# Designing a minibinder for gamma-glutamylcyclotransferase

The target is gamma-glutamylcyclotransferase from Labedella.

Target sequence: MTESHALFSYGTLRYPSVQLSTFGRELPTTEDALPGFVVSSVVITDEHVLAVSGTDVHPALVWTGSPDDVVRGAVLDVTTAELDAADTYEVDDYVRIAVRLASGRHGWAYVHRDGRPPA

Starting binder: SRLEEYVREFFRLLAIVTSKEVVEEAMRELEEVLERGDEDELDRFFARELREAREELARQPGMSERQKKLLMHRLEHVMVDIMEEFEEELRRRQ

The two are predicted to dock like this:
């Protein structure tokens, strides 16, 4: 039996071009939201990439804990194998954490490793 | 416009990854796709262009997997900016 997981994305994984490269298939999305977070600009530095691209600033989910902070996005229903594929797509400056979505669903989101909720 | 700024940034980044000839053809094609106003065409444009960019980066023998991911993430984030601005523009055409 294939497990189904809710994976929340505010960004790139919402689009077919990224879904195809990450999962090998297009996925339907369902609108949802992630409370307690904001999208922030974080620094992820690699000297070569900075030299060629001109920037080391990237968007990321960061925990604030405020009930007034809500990030809108979409949920993808993915298999366990597809969750593993998403981990490979992401750089390790992001971590996948368990979250409660505004819809009440339990799911996953990638957040900046330094922007995690308190343990 | 904001869309024009994002398009310019996308092609600036694409030029880092691939040849000038590929960039010039992609620029012409994107202009035509945006003029026709079809979101599915735009999705297909980016799926092809990002796949080709990824393939070109894979041929770079001195670049680490992390470096390739970071460059692709940059391109993909600008693609999101374009897609979101285009979706808003399509709503205004209604």
């Amino acid at each position: 039996m294939t497990e189904s997981h809710a994976l929340f994305s505010y960004g790139t994984l919402r689009y077919p071009s990224v879904q195809l490269s990450t999962f090998g298939r297009e996925l339907p999305t369902t609108e949802d939201a992630l409370p307690g977070f904001v999208v922030s600009s974080v620094v992820i530095t690699d000297e070569h990439v900075l030299a060629v691209s001109g920037t080391d600033v990237h968007p990321a989910l960061v925990w604030t804990g405020s009930p007034d902070d809500v990030v809108r996005g979409a949920v993808l229903d993915v298999t366990t194998a597809e969750l593993d594929a998403a981990d490979t797509y992401e750089v390790d400056d992001y971590v996948r954490i368990a979250v409660r979505l505004a819809s009440g669903r339990h799911g996953w989101a990638y957040v900046h490793r330094d922007g995690r909720p308190p343990a | 416009s904001r869309l024009e700024e994002y398009v310019r940034e996308f092609f600036r980044l694409l030029a880092i990854v691939t040849s000038k000839e590929v960039v010039e053809e992609a620029m012409r094609e994107l202009e035509e796709v945006l003029e026709r106003g079809d979101e599915d065409e735009l999705d297909r444009f980016f799926a092809r262009e990002l796949r080709e960019a990824r393939e070109e980066l894979a041929r770079q023998p001195g670049m680490s997997e992390r470096q390739k991911k970071l460059l692709m993430h940059r391109l993909e984030h600008v693609m999101v900016d374009i897609m979101e601005e285009f979706e808003e523009e399509l709503r205004r055409r209604q």

All structures and binding outcomes here are computed predictions, not laboratory measurements.

## Round 1

Problem: What happens when the binder takes R66->M and Q67->M, both in helix 4?

Solution: Predicted affinity is far lower, so the starting design remains the parent, the best so far. R66 forms salt bridges with target D92 and D93, while Q67 hydrogen-bonds to target D46 and rests against H48 and V49. With methionines, no reliable binding arrangement emerges. Losing these polar anchors may be why, though the swaps cannot be judged separately.

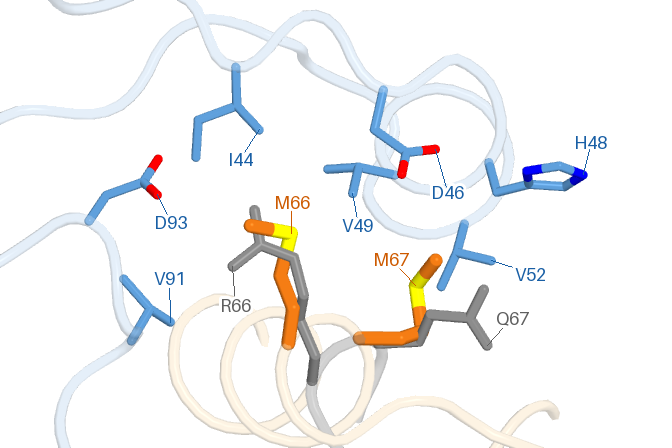
R66->M and Q67->M near target D46, H48, V49 and D93, with old side chains gray, new ones orange and target residues blue. Throughout, dashed lines are the polar contacts of just the one model drawn; some don't hold up in repeat predictions, and the text doesn't count them.

## Round 2

Problem: How does the parent fare with R54->L in helix 3 and V80->E in helix 4?

Solution: It underperforms badly in silico, and both swaps are dropped. Leucine loses R54's hydrogen bond to target S21. Glutamate keeps valine's contacts with target T12 and Y15, reaches G11 and forms a salt bridge with R14. Burying a charge may cost more than that bridge returns, but either swap could be responsible.

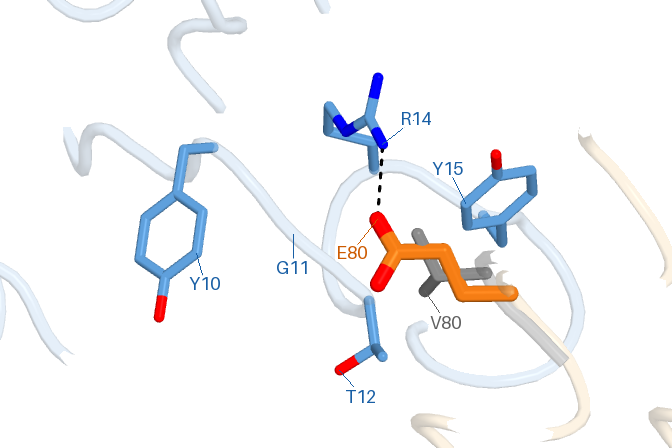
V80->E beside target G11, T12, R14 and Y15.

## Round 3

Problem: What does M83->I in helix 4 do?

Solution: It is expected to reduce affinity, so methionine stays. Both side chains touch target Y15, but binder M79 loses that contact, and the salt bridges from binder E84 and R66 to target R14 and D92 disappear. Branched isoleucine may fit the ring less readily than flexible methionine.

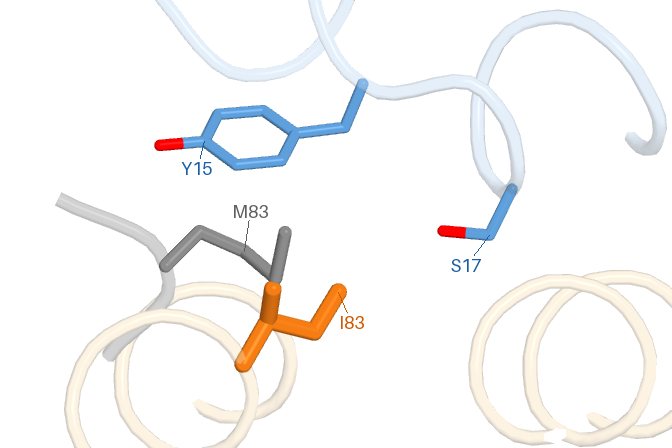
M83->I near target Y15 and S17.

## Round 4

Problem: How does V80->H compare with the parent?

Solution: It scores far below and is discarded. Histidine retains target T12 and Y15, touches G11 and adds hydrogen bonds to R14 and Y15. Even so, this lone swap is costly, suggesting that the site prefers a small nonpolar side chain.

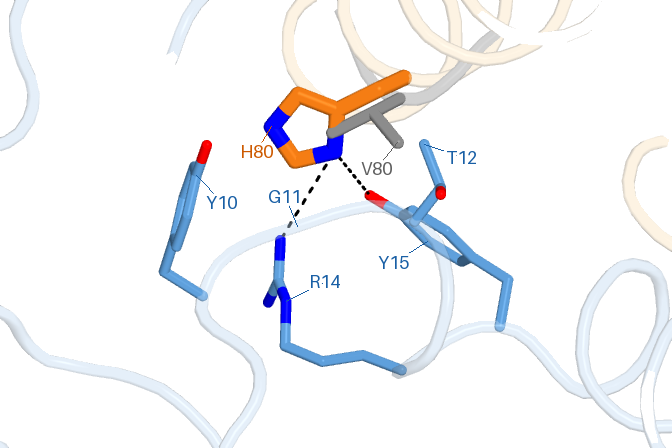
V80->H beside target G11, T12, R14 and Y15.

## Round 5

Problem: What follows from A47->S and A58->D in helix 3?

Solution: The pair outperforms the parent in silico and is carried forward. Serine keeps alanine's contact with target S17, and its hydroxyl adds a hydrogen bond to that residue's backbone. Binder position 58 has no consistent target contact either way, and binder R54 loses its bond to target S21. Neither swap can take sole credit.

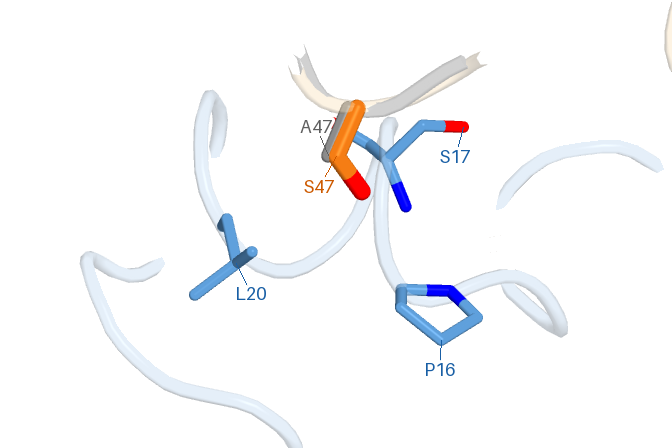
A47->S near target P16, S17 and L20.

## Round 6

Problem: What is the effect of K69->W and M79->Y in helix 4?

Solution: Predicted affinity falls sharply, and neither is kept. Tryptophan spreads across target Y89, E90, V91 and Y94 but lacks lysine's hydrogen bond to the T88 backbone. Tyrosine adds target T12 and V18 to methionine's Y15 contact. Binder L13 and D43 lose contacts, so the added bulk may shift the binder's seating.

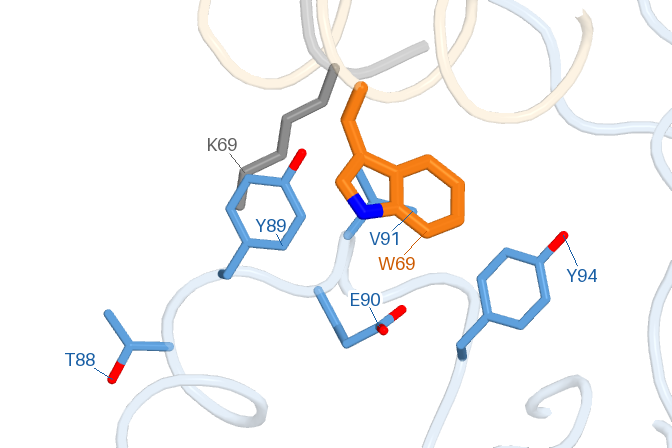
K69->W beside target T88, Y89, E90, V91 and Y94.

## Round 7

Problem: Where do M79->F and V80->W leave the design?

Solution: It scores far below the parent, which stands. Phenylalanine still meets target Y15, but tryptophan trades valine's Y15 contact for G11 while keeping T12. Binder H73 also loses its hold on target Y89. Crowding by two neighboring rings is a plausible cause.

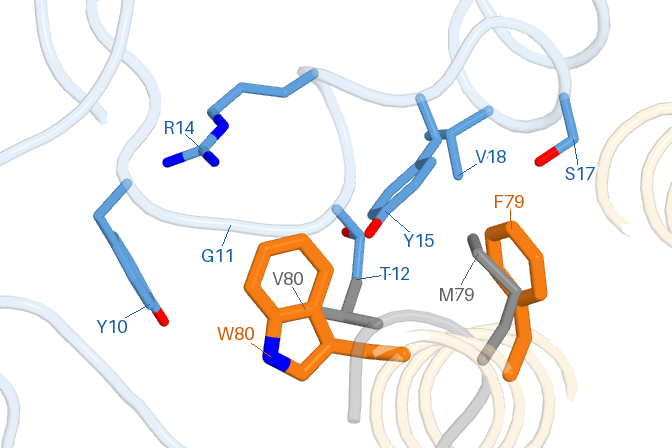
M79->F and V80->W near target G11, T12 and Y15.

## Round 8

Problem: What comes of I16->V in helix 1?

Solution: Predicted affinity is essentially unchanged, and isoleucine stays. Both residues lean on target V52, so this hydrophobic contact apparently tolerates one carbon fewer.

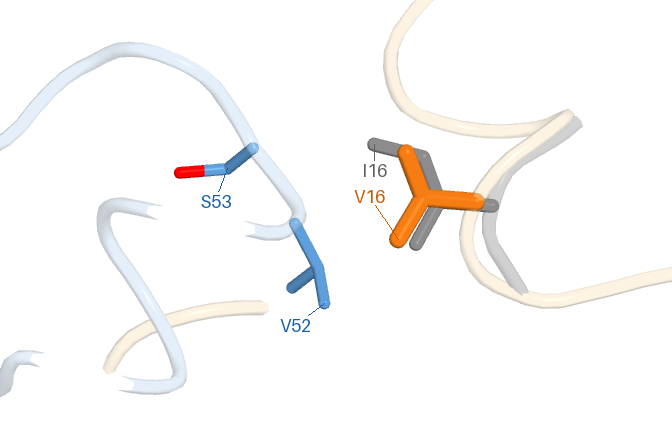
I16->V near target V52 and S53.

## Round 9

Problem: How do L50->F in helix 3 and E87->D in helix 4 perform?

Solution: They score about level with the parent and are not adopted. Phenylalanine settles against target S17, which leucine only grazes, but binder S47 loses its hydrogen bond there. The shorter aspartate gives up glutamate's faint contact with target Y15.

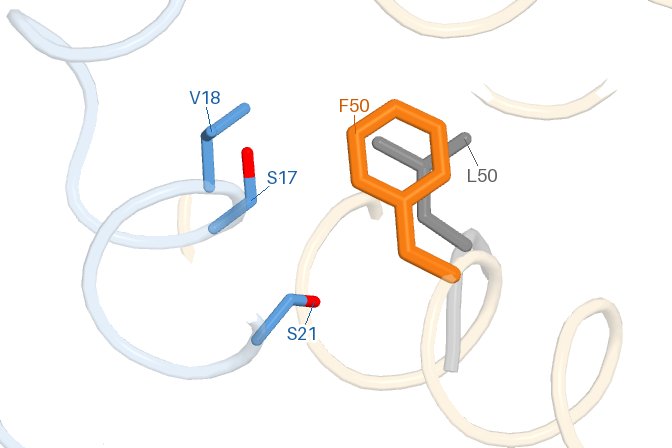
L50->F near target S17, V18 and S21.

## Round 10

Problem: What does D43->E in helix 3 change?

Solution: Predicted affinity holds steady, so aspartate remains. Either acid lies against target P16, and the extra length seems to matter little.

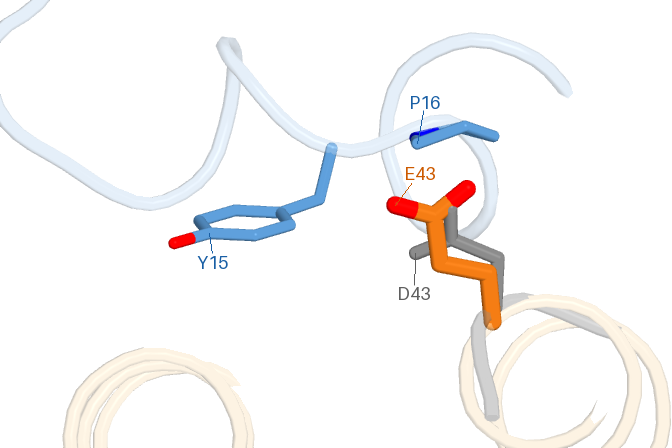
D43->E near target Y15 and P16.

## Round 11

Problem: How does the design respond to H77->Y in helix 4?

Solution: Predicted affinity is higher, and this becomes the parent. Histidine touches target P59, whereas tyrosine contacts T12, H58 and P59 and hydrogen-bonds to H58. The larger ring probably fills the space more fully while placing its hydroxyl near a partner.

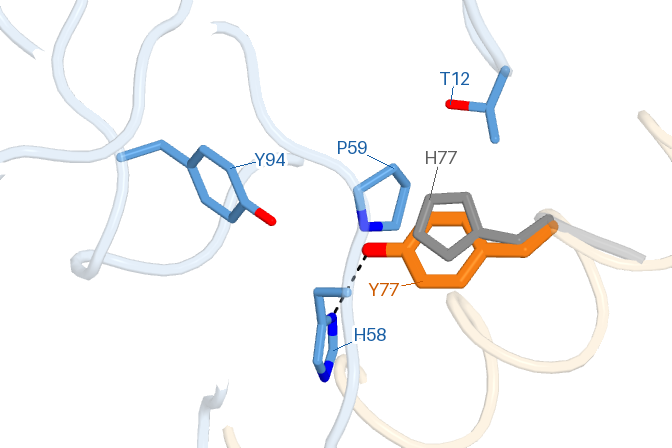
H77->Y beside target T12, H58 and P59.

## Round 12

Problem: What does L50->F do on its own?

Solution: It matches the parent in silico and is left out. The ring again firms up contact with target S17, while binder S47 loses its hydrogen bond and M63 leaves target H48. These changes may roughly cancel.

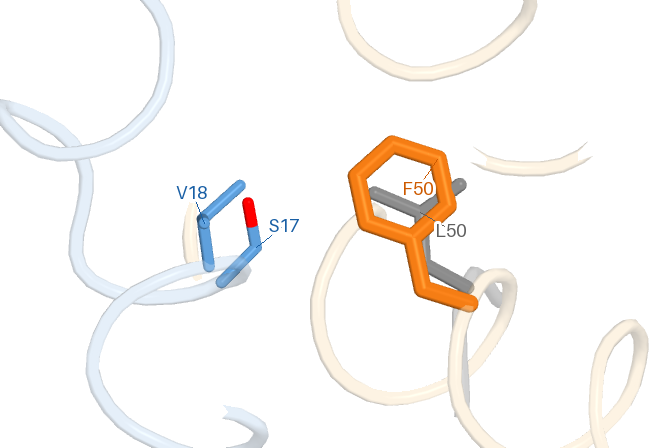
L50->F near target S17 and V18.

## Round 13

Problem: What results from R74->H and Y77->M in helix 4?

Solution: The pair is expected to reduce affinity greatly and is rejected. Histidine keeps arginine's contact with target T55, bonds to its backbone and touches H58. Methionine retains target H58 and P59 but loses tyrosine's T12 contact and H58 hydrogen bond. Binder H73 also loses its bond to target Y89. Removing tyrosine likely contributes, though its share is uncertain.

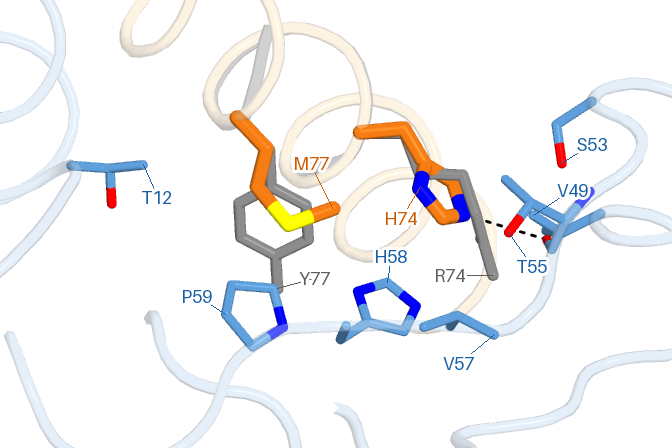
R74->H and Y77->M near target T12, T55, H58 and P59.

## Round 14

Problem: How does L50->K affect the design?

Solution: It underperforms by a wide margin in silico, so leucine stays. Lysine trades leucine's light touch on target S17 for glancing contacts with V18, T22 and Y89, and binder H73 loses its bond to target Y89. Since phenylalanine is tolerated, the likely trouble is a charge with no partner.

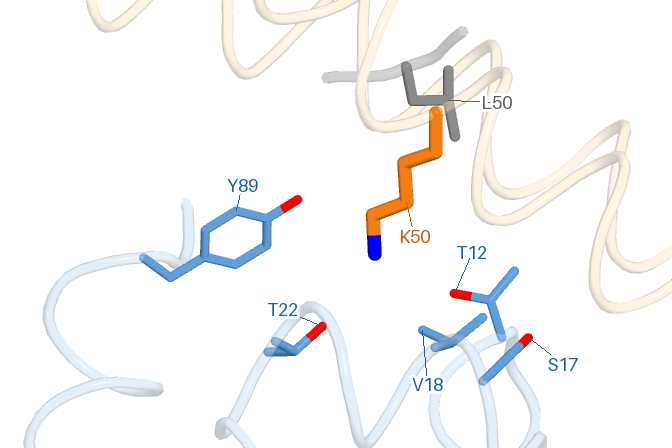
L50->K near target S17, V18, T22 and Y89.

## Round 15

Problem: What happens with S47->A, which restores the starting residue?

Solution: Predicted affinity hardly moves, and serine is retained. Alanine still touches target S17 without the hydrogen bond, so that bond seems dispensable in this parent. The contacts leave round 5's gain unexplained.

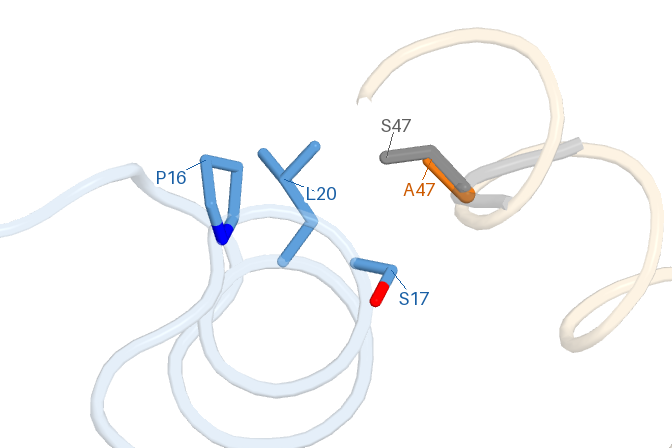
S47->A near target P16, S17 and L20.

## Round 16

Problem: How do I16->V in helix 1 and H73->R in helix 4 fare together?

Solution: They score on a par with the parent and are not kept. Valine preserves the contact with target V52. Arginine keeps histidine's packing and backbone hydrogen bond at target Y89 and adds another bond to that residue, with no evident benefit.

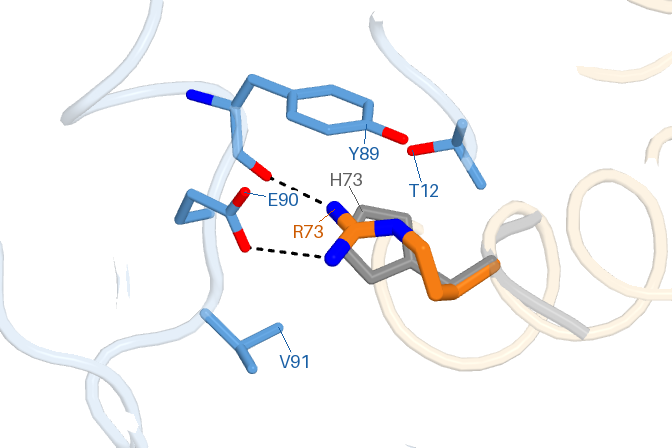
H73->R near target T12, Y89, E90 and V91.

## What this target wants

The best design comes from round 11. It carries A47->S, A58->D and H77->Y, has a confidently modelled interface and outperforms the start in silico.

Final binder: SRLEEYVREFFRLLAIVTSKEVVEEAMRELEEVLERGDEDELDRFFSRELREAREELDRQPGMSERQKKLLMHRLEYVMVDIMEEFEEELRRRQ

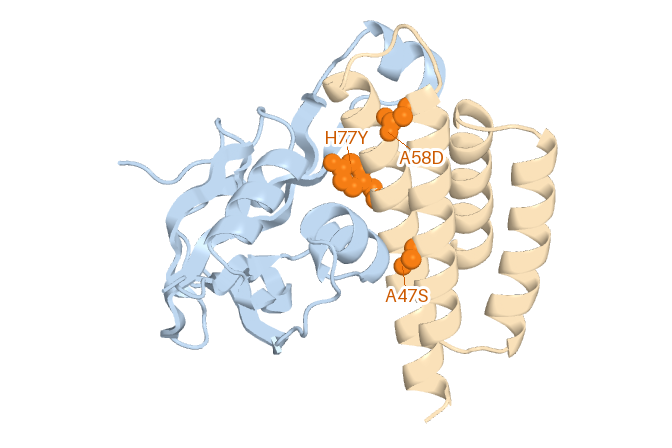
The final complex, with the target pale blue, the binder pale orange and side chains that differ from the start as orange spheres.

Binder helix 4 carries most of the interface. The predictions favor tyrosine at 77 against target T12, H58 and P59, small nonpolar valine at 80 against T12 and Y15, and flexible methionine at 83 on Y15. They also favor keeping binder R66 and Q67 facing target D93 and D46, K69 bonded to the T88 backbone and M79 on Y15, although these were changed only in pairs. Binder position 73 appears to accept histidine or arginine, both bonding to the target Y89 backbone.

Helices 1 and 3 allow more freedom: isoleucine or valine at 16, either acid at 43, serine or alanine at 47, and leucine or phenylalanine at 50.

The predictions argue against larger or polar residues at binder position 80, lysine at 50, and paired aromatic swaps at 69 and 79 or 79 and 80. Extra contacts alone do not ensure higher predicted affinity.